# Nanobody mutations against toxin ParE1/3/4

The target is toxin ParE1/3/4 from Alphaproteobacteria, possibly a single domain of the full protein. The binder is a 125-residue nanobody, numbered sequentially along its chain rather than by an antibody scheme.

Target sequence: MIFRTSPQADDDIAYAYVEGAVRFGVGQAERYQDGLFAAFQILADNPLMARERCELRPPVRLHPYRAHMIVYVEDGPSILIVRVLHGRQDWESALA

Starting nanobody: QVQLQESGGGTVQPGGSLKLSCSAAPEAARFFKLMGWFRQAPGQEREFVAGIILVDGSTYYADSVKGRFTISRDNAMNAVYLQMNSVKAEDTAVYYCAANRLSWVGGKLKGIFYWGQGTQVTVSS

A model of the two together, with the target as the first chain:
Amino acid sequence: MIFRTSPQADDDIAYAYVEGAVRFGVGQAERYQDGLFAAFQILADNPLMARERCELRPPVRLHPYRAHMIVYVEDGPSILIVRVLHGRQDWESALA
Amino acid sequence: QVQLQESGGGTVQPGGSLKLSCSAAPEAARFFKLMGWFRQAPGQEREFVAGIILVDGSTYYADSVKGRFTISRDNAMNAVYLQMNSVKAEDTAVYYCAANRLSWVGGKLKGIFYWGQGTQVTVSS
Repeated sequence: MIFRTSPQADDDIAYAYVEGAVRFGVGQAERYQDGLFAAFQILADNPLMARERCELRPPVRLHPYRAHMIVYVEDGPSILIVRVLHGRQDWESALA
Repeated sequence: QVQLQESGGGTVQPGGSLKLSCSAAPEAARFFKLMGWFRQAPGQEREFVAGIILVDGSTYYADSVKGRFTISRDNAMNAVYLQMNSVKAEDTAVYYCAANRLSWVGGKLKGIFYWGQGTQVTVSS
């Protein structure tokens, strides 16, 4: 299934890349990003994999990927990646 | 085609200063999420130097240049600059302006880098 990313998720991905490049080098940042995109594809192929968090507004689904949390929603037969937030603290603040 | 154009390279004495400039073609610049500078010395891999996130201007630096180099931007000109102060012999390299966007290639999402042609910086006493 093809998925989409929001403009905010695209910015989050850029943050994750540059933070990785600074801390671990460009090779590690590229591998991390490739794994992140592979995780998006798994979620696109299994949209209901994570439970919907109806306590959040709007309701979203959360899937952890290493140091980040993938925030997504169903988008027809596929998904929309809404955010990619660092750690639990970041996504609780961003979604509040 | 050429999407990024650098200038400002040259020879500088240790402890000196130099300012690099990079401009982006306007039609390409609207897609970029990150612009910055990488460098490559002979026999070494290209390494990250400094970057700026275009949505909010947040800056990032490699540990080797923190406190000495400053990245800045001019949104109206689609340009980024690297102010290099207190330069060292280790800073000798070709400096590349770079920009990153996300794109779909062959059905897969990829981070795509655009590169300038590079500008030589030589630190010599």

The site is mostly helical. One stretch of the target presents acidic Asp10 and Asp11, followed by a largely hydrophobic surface that includes Ile13, Ala14, Tyr15, Tyr17, Val18 and Val22. Helical Phe37 and Phe40 and the loop residues Phe3 and Thr5 also belong to the site.

Nothing here is measured: all structures and effects on binding are model predictions. Each mutant is built on and compared with the current lead, which is initially the starting nanobody.

## 1. Ser58Asn/Tyr60Leu/Leu109Pro

Ser58Asn/Tyr60Leu/Leu109Pro likely disfavors complex formation, and strongly. In the current lead, CDR2 Ser58 only grazes target Tyr15, while Tyr60 lies across Tyr15, Val18, Glu19 and Val22. Leu109 in CDR3 rests against the target's Phe3, Phe37 and Phe40.

The mutant has no reliable docked structure. Losing a broad aromatic ring or constraining CDR3 with proline could each do harm, but their effects cannot be separated.

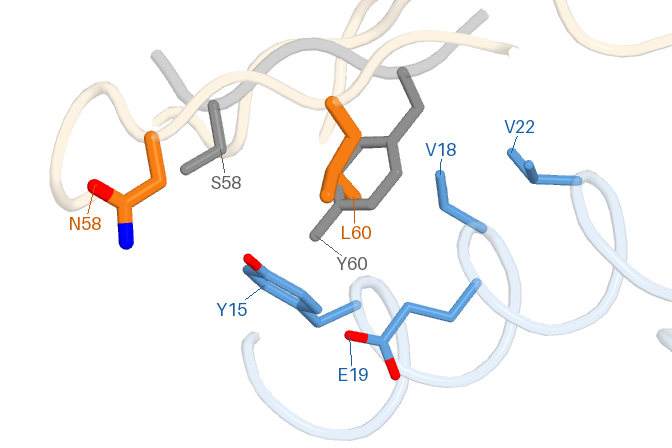
Tyr60Leu and Ser58Asn near target Tyr15, Val18, Glu19 and Val22, with old side chains gray, new ones orange and target residues blue. The close-ups each come from a single predicted structure, whose polar contacts are dashed; the text follows the consensus of the predictions, so the two can differ.

## 2. Leu109Trp

The predicted call on Leu109Trp is much worse binding. Leucine fits against the target's cluster of Phe3, Phe37 and Phe40, whereas tryptophan yields no dependable pose. Both side chains are hydrophobic, so the difficulty is probably the size and rigidity of the indole.

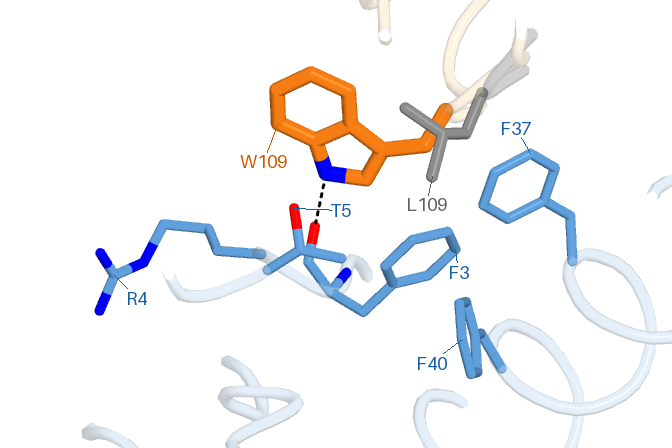
Leu109Trp beside target Phe3, Phe37 and Phe40.

## 3. Lys33Ser

For the Lys33Ser mutant, predicted affinity falls relative to the current lead. Lys33 in CDR1 lies along target Asp10 and forms a salt bridge with Asp11. Serine only brushes these residues and Ala14, and the binder's neighboring Leu34 loses contact with target Tyr17. The acidic patch appears to need both reach and positive charge.

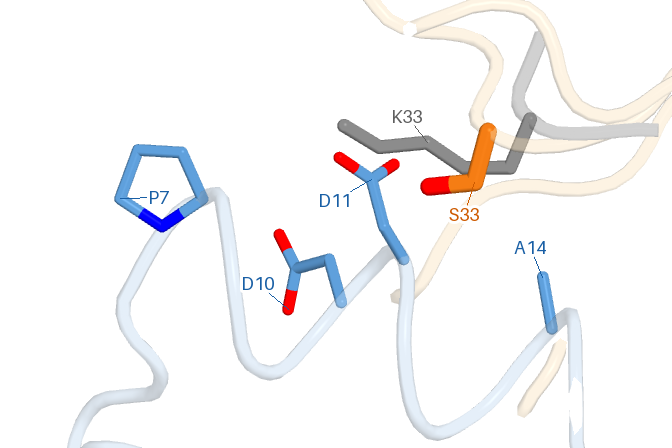
Lys33Ser with target Pro7, Asp10, Asp11 and Ala14.

## 4. Asp56Pro

Taken alone, Asp56Pro may well bind far less tightly than the current lead, according to the model. Asp56 in CDR2 hydrogen-bonds to target Tyr15, and with proline the binder cannot be placed with confidence. Proline has no side-chain group to accept that bond, and it may also distort the loop.

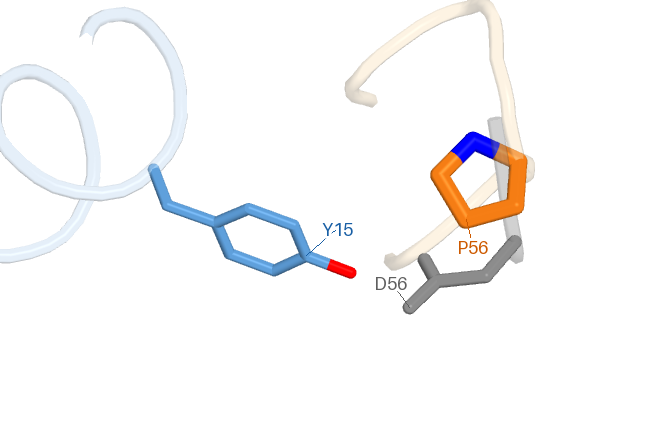
Asp56Pro next to target Tyr15.

## 5. Lys33Arg/Trp104Tyr/Phe113Asp

I'd call Lys33Arg/Trp104Tyr/Phe113Asp a heavy loser for predicted binding. Arg33 extends the salt bridging to target Asp10 as well as Asp11. In CDR3, Trp104 lies against target Ile2 and Phe3; tyrosine keeps the Phe3 contact and hydrogen-bonds to the backbone of Phe3 and Thr5.

Also in CDR3, Asp113 gives up phenylalanine's packing on target Tyr17 and puts a negative charge near Glu30. Lost packing and repulsion plausibly outweigh the new polar contacts, though this mutant isolates none of the changes.

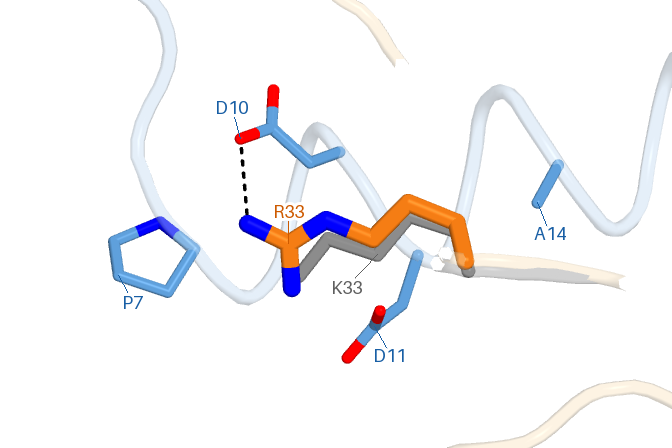
Lys33Arg with target Pro7, Asp10, Asp11 and Ala14.

## 6. Leu102Phe

Leu102Phe likely disfavors complex formation by a wide margin. At this CDR3 position, phenylalanine touches the same target residues as leucine: Asp10, Ile13 and Phe37.

The differences appear elsewhere. The binder's Lys33 switches its salt bridge from Asp11 to Asp10, Ile53 loses target Val18, and Tyr60 loses Val22. The larger ring may be levering the nanobody out of its fit along the helix.

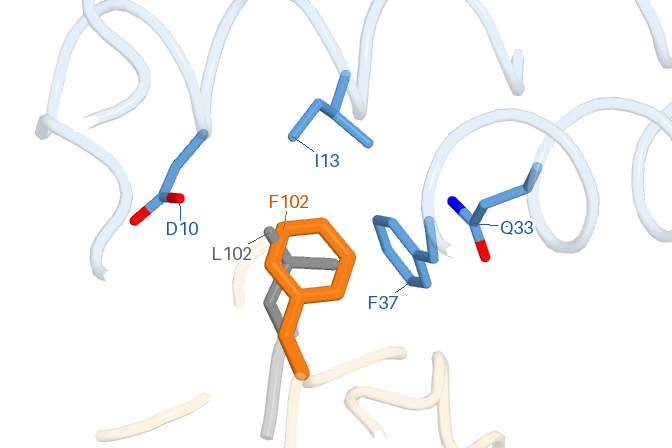
Leu102Phe among target Asp10, Ile13, Gln33 and Phe37.

## 7. Lys33Arg/Ile53Met/Leu102Ile

For Lys33Arg/Ile53Met/Leu102Ile, the predicted call is better binding. Arg33 forms salt bridges with target Asp10 and Asp11, where lysine bridges only to Asp11. In CDR2, Met53 keeps isoleucine's contacts with Ala14 and Tyr15 but trades Val18 for Asp11. Ile102 retains Ile13 and Phe37 and drops Asp10. Elsewhere, the binder's Val55 gains target Tyr15 and Trp104 loses Ile2.

Arginine's broad charged group suits neighboring carboxylates, and flexible methionine can follow a helix surface. The credit still belongs to the set, especially as Arg33 also appears in the unfavorable mutant 5. All three mutations pass into the current lead.

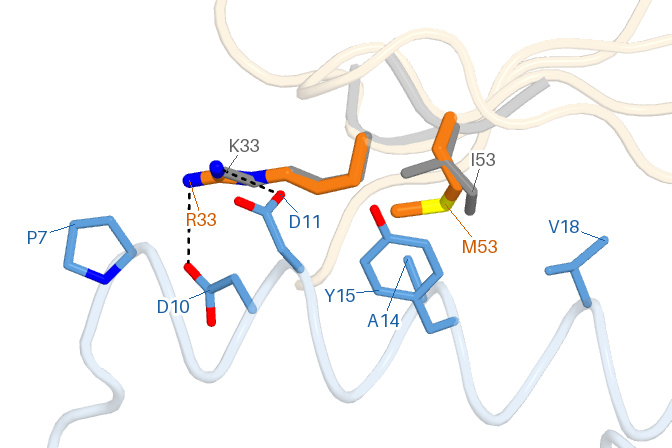
Lys33Arg and Ile53Met along target Asp10, Asp11, Ala14, Tyr15 and Val18.

## 8. Met53Tyr

With Met53Tyr, predicted affinity falls steeply. Methionine lies over target Asp11, Ala14 and Tyr15, but the tyrosine mutant finds no convincing binding mode. Since isoleucine and methionine are both accommodated, the space over Ala14 is probably too tight for a rigid aromatic ring.

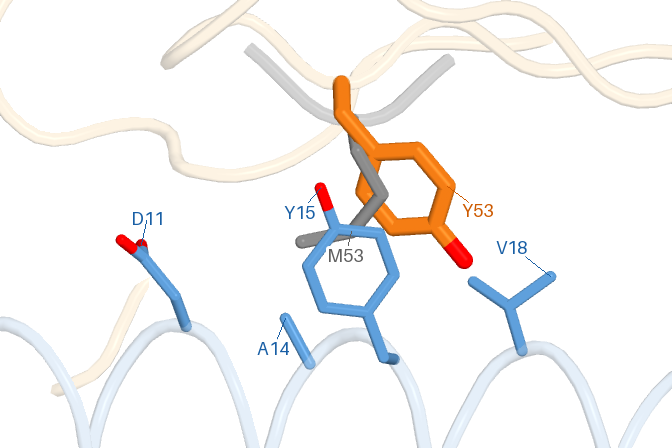
Met53Tyr facing target Asp11, Ala14, Tyr15 and Val18.

## 9. Ser58Phe

On its own, Ser58Phe is expected to bind less tightly than the current lead. Phenylalanine turns serine's glancing contact with target Tyr15 into real packing. The binder's Tyr60 also gains a hydrogen bond to Glu19, and Trp104 regains Ile2, while Val55 loses Tyr15.

The new ring may compete with Val55 for the same surface, but the contacts do not fully explain the decline.

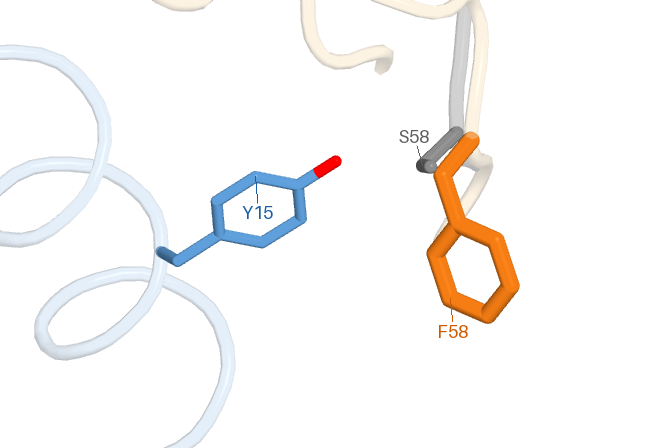
Ser58Phe beside target Tyr15.

## 10. Trp104His

I'd call Trp104His a winner for predicted binding. Tryptophan packs against target Phe3, whereas histidine hydrogen-bonds to that residue's backbone. The binder's Ile102 loses contact with Phe37 along the way.

An exposed loop backbone offers polar partners, which may suit a small polar ring better than a bulky indole. Tyr104 makes similar bonds in mutant 5, where accompanying mutations obscure their value. His104 joins the current lead.

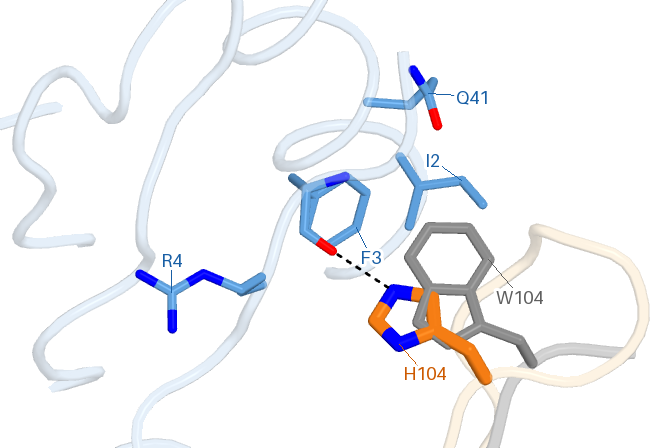
Trp104His near target Ile2, Phe3, Arg4 and Gln41.

## 11. Lys110Glu

Lys110Glu likely leaves complex formation about unchanged. Lysine and glutamate at this CDR3 position both merely skim target Phe37, and neither forms a salt bridge with the target. Charge seems to matter little at this edge of the interface, and the current lead keeps lysine.

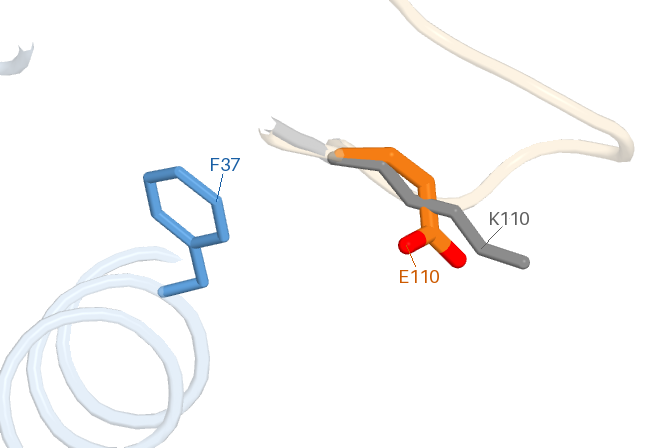
Lys110Glu near target Phe37.

## 12. Leu34Phe

The predicted call on Leu34Phe is far worse binding. Leu34 in CDR1 sits against target Tyr17 and Val18. Phenylalanine keeps only Val18, and the binder's Met53 loses Asp11. A flat ring apparently cannot fit this spot as branched leucine does, and it may displace its neighbors.

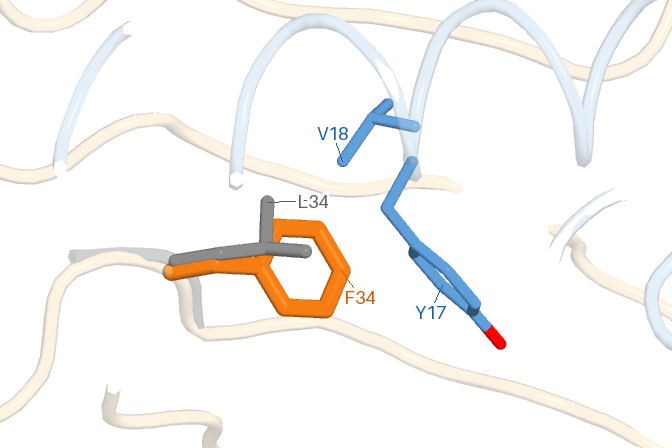
Leu34Phe against target Tyr17 and Val18.

## 13. Leu34His/Val55Pro/Leu109Ile

For Leu34His/Val55Pro/Leu109Ile, predicted affinity drops sharply. His34 holds target Val18 but loses Tyr17, just as Phe34 does. In CDR2, Pro55 keeps Asp11 but loses Tyr15. Ile109 retains Phe3 and Phe37 while exchanging Phe40 for Thr5.

The disturbance spreads: the binder's framework Phe48 loses Val18, Met53 loses Asp11, and Asp56 no longer hydrogen-bonds to Tyr15. The grip on the helix seems to loosen broadly, and no single mutation can be assigned the blame.

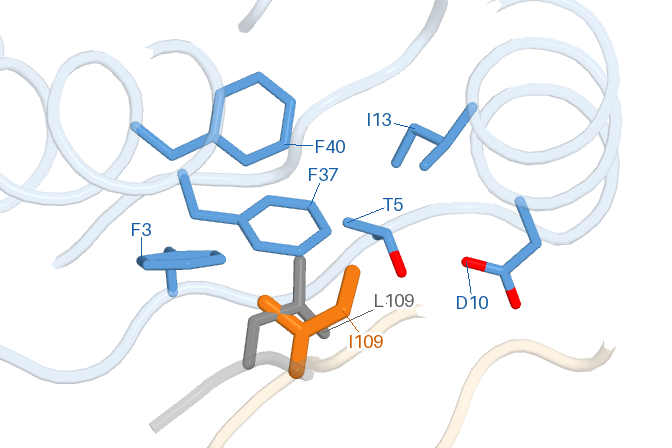
Leu109Ile with target Phe3, Thr5, Phe37 and Phe40.

## 14. Lys110Trp

By itself, Lys110Trp is predicted to bind less tightly than the current lead. Despite its size, tryptophan makes only the same marginal contact with target Phe37 as lysine. The contacts offer no explanation, though the tolerance of glutamate suggests that bulk or hydrophobicity matters more than losing the positive charge.

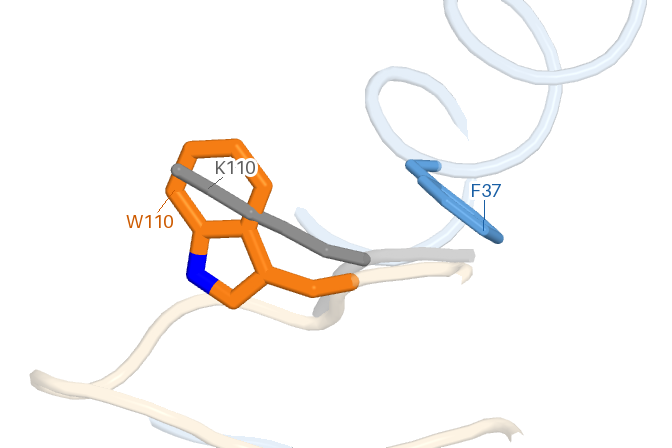
Lys110Trp near target Phe37.

## 15. Phe113Tyr

I'd call Phe113Tyr a loser for predicted binding. Both rings pack against target Tyr17, and the added hydroxyl gains no hydrogen bond to the target. An unpartnered polar group could carry a desolvation cost, but the unchanged contacts leave the cause open.

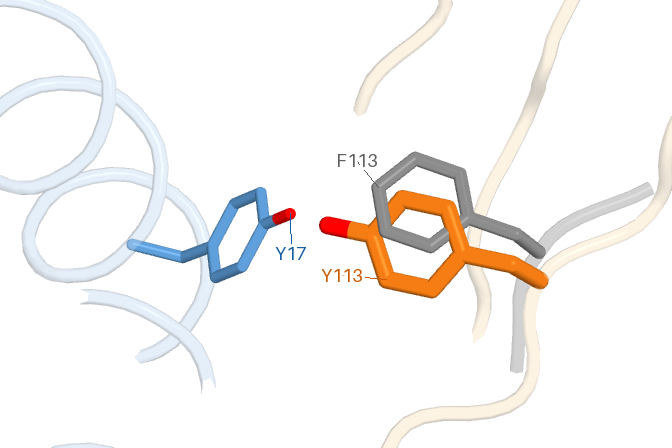
Phe113Tyr against target Tyr17.

## 16. Arg33Phe

Arg33Phe likely weighs heavily against complex formation. Arginine's salt bridges to target Asp10 and Asp11 are impossible for phenylalanine, and no trustworthy pose emerges. Together with the serine mutant, this points to a need for positive charge that bulk cannot replace.

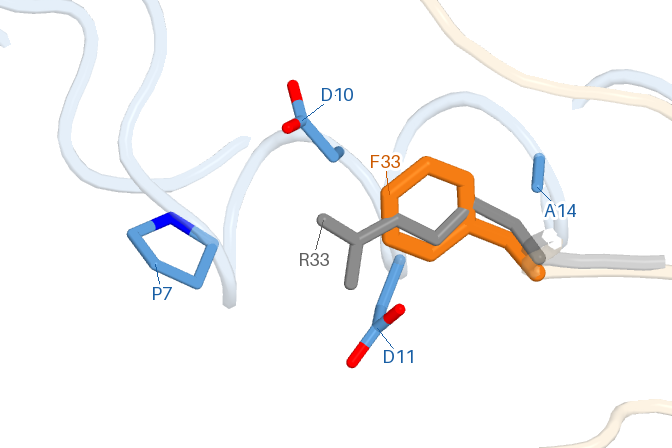
Arg33Phe with target Pro7, Asp10, Asp11 and Ala14.

## 17. Asn100Leu

For Asn100Leu, the predicted call is better binding. Asn100 in CDR3 scarcely reaches target Ala14, while leucine packs against both Ala14 and Tyr17. Replacing a polar amide with a nonpolar group of similar size probably fills out this hydrophobic patch without crowding it. Leu100 enters the current lead.

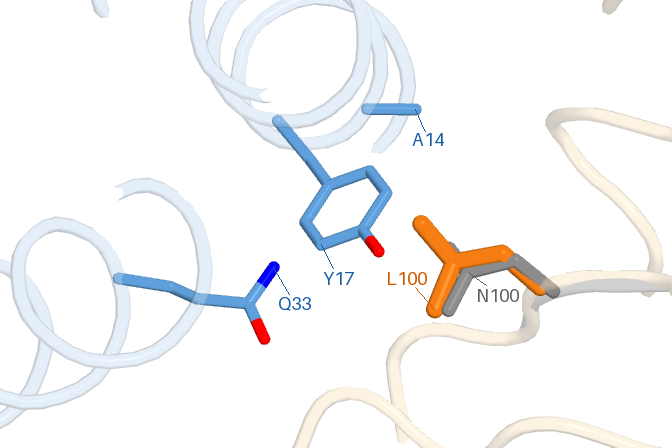
Asn100Leu with target Ala14, Tyr17 and Gln33.

## 18. Asp56Thr

With Asp56Thr, predicted affinity falls far below that of the current lead. Aspartate's hydrogen bond to target Tyr15 disappears, threonine makes no lasting contact with the target, and the nanobody docks differently. Given the proline result as well, the carboxylate probably helps fix the binder's orientation in a way that a shorter, neutral hydroxyl cannot.

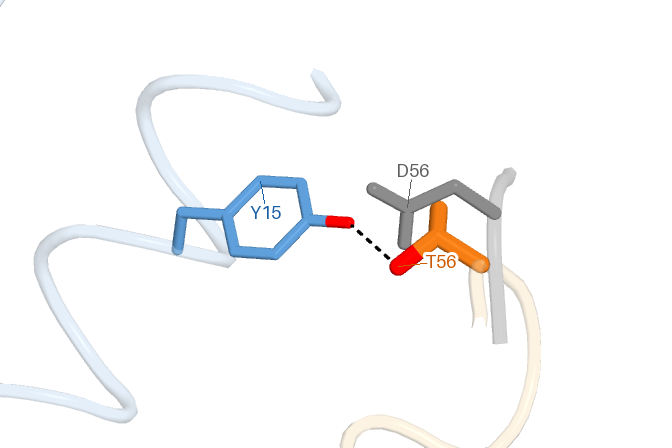
Asp56Thr next to target Tyr15.

## Final design and what the target wants

The best design overall is mutant 17, which carries Lys33Arg/Ile53Met/Asn100Leu/Leu102Ile/Trp104His. It is predicted to bind far better than the starting nanobody, and its interface is modelled with confidence.

Final sequence: QVQLQESGGGTVQPGGSLKLSCSAAPEAARFFRLMGWFRQAPGQEREFVAGIMLVDGSTYYADSVKGRFTISRDNAMNAVYLQMNSVKAEDTAVYYCAALRISHVGGKLKGIFYWGQGTQVTVSS

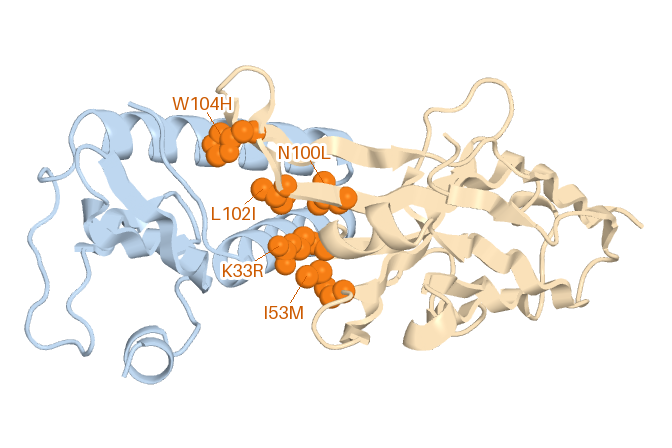
The final complex, with the target pale blue, the binder pale orange and side chains that differ from the start shown as orange spheres.

The predictions favor a few well-placed polar contacts. Binder position 33 needs a long, positively charged side chain facing target Asp10 and Asp11. Position 56 does best with aspartate, bonded to Tyr15, and position 104 prefers histidine to tryptophan beside the Phe3 backbone.

Between these, the predictions favor medium-sized aliphatic side chains. The binder's Leu34 and Leu100 cover target Ala14, Tyr17 and Val18, while Met53 and Val55 meet Asp11 and Tyr15. Ile102 rests on Asp10 and Ile13, and Leu109 fits against Phe3, Phe37 and Phe40. The support for Met53 and Ile102 comes jointly with Arg33.

The binder's original aromatics complete the modelled interface. Phe113 meets target Tyr17, and Tyr60 spans Tyr15 to Val22. Framework Phe38 and Phe48, neither of them varied, cover the surface from Val18 to Val26.

The predictions argue against new aromatic rings at binder positions 33, 34, 53, 58, 102, 109 and 110, against replacing Asp56, and against adding a hydroxyl to Phe113. Loop prolines and a negative charge near target Glu30 also look unfavorable, though much of that evidence comes from combined mutations. On this surface, matching shape and charge appears to count for more than adding bulk.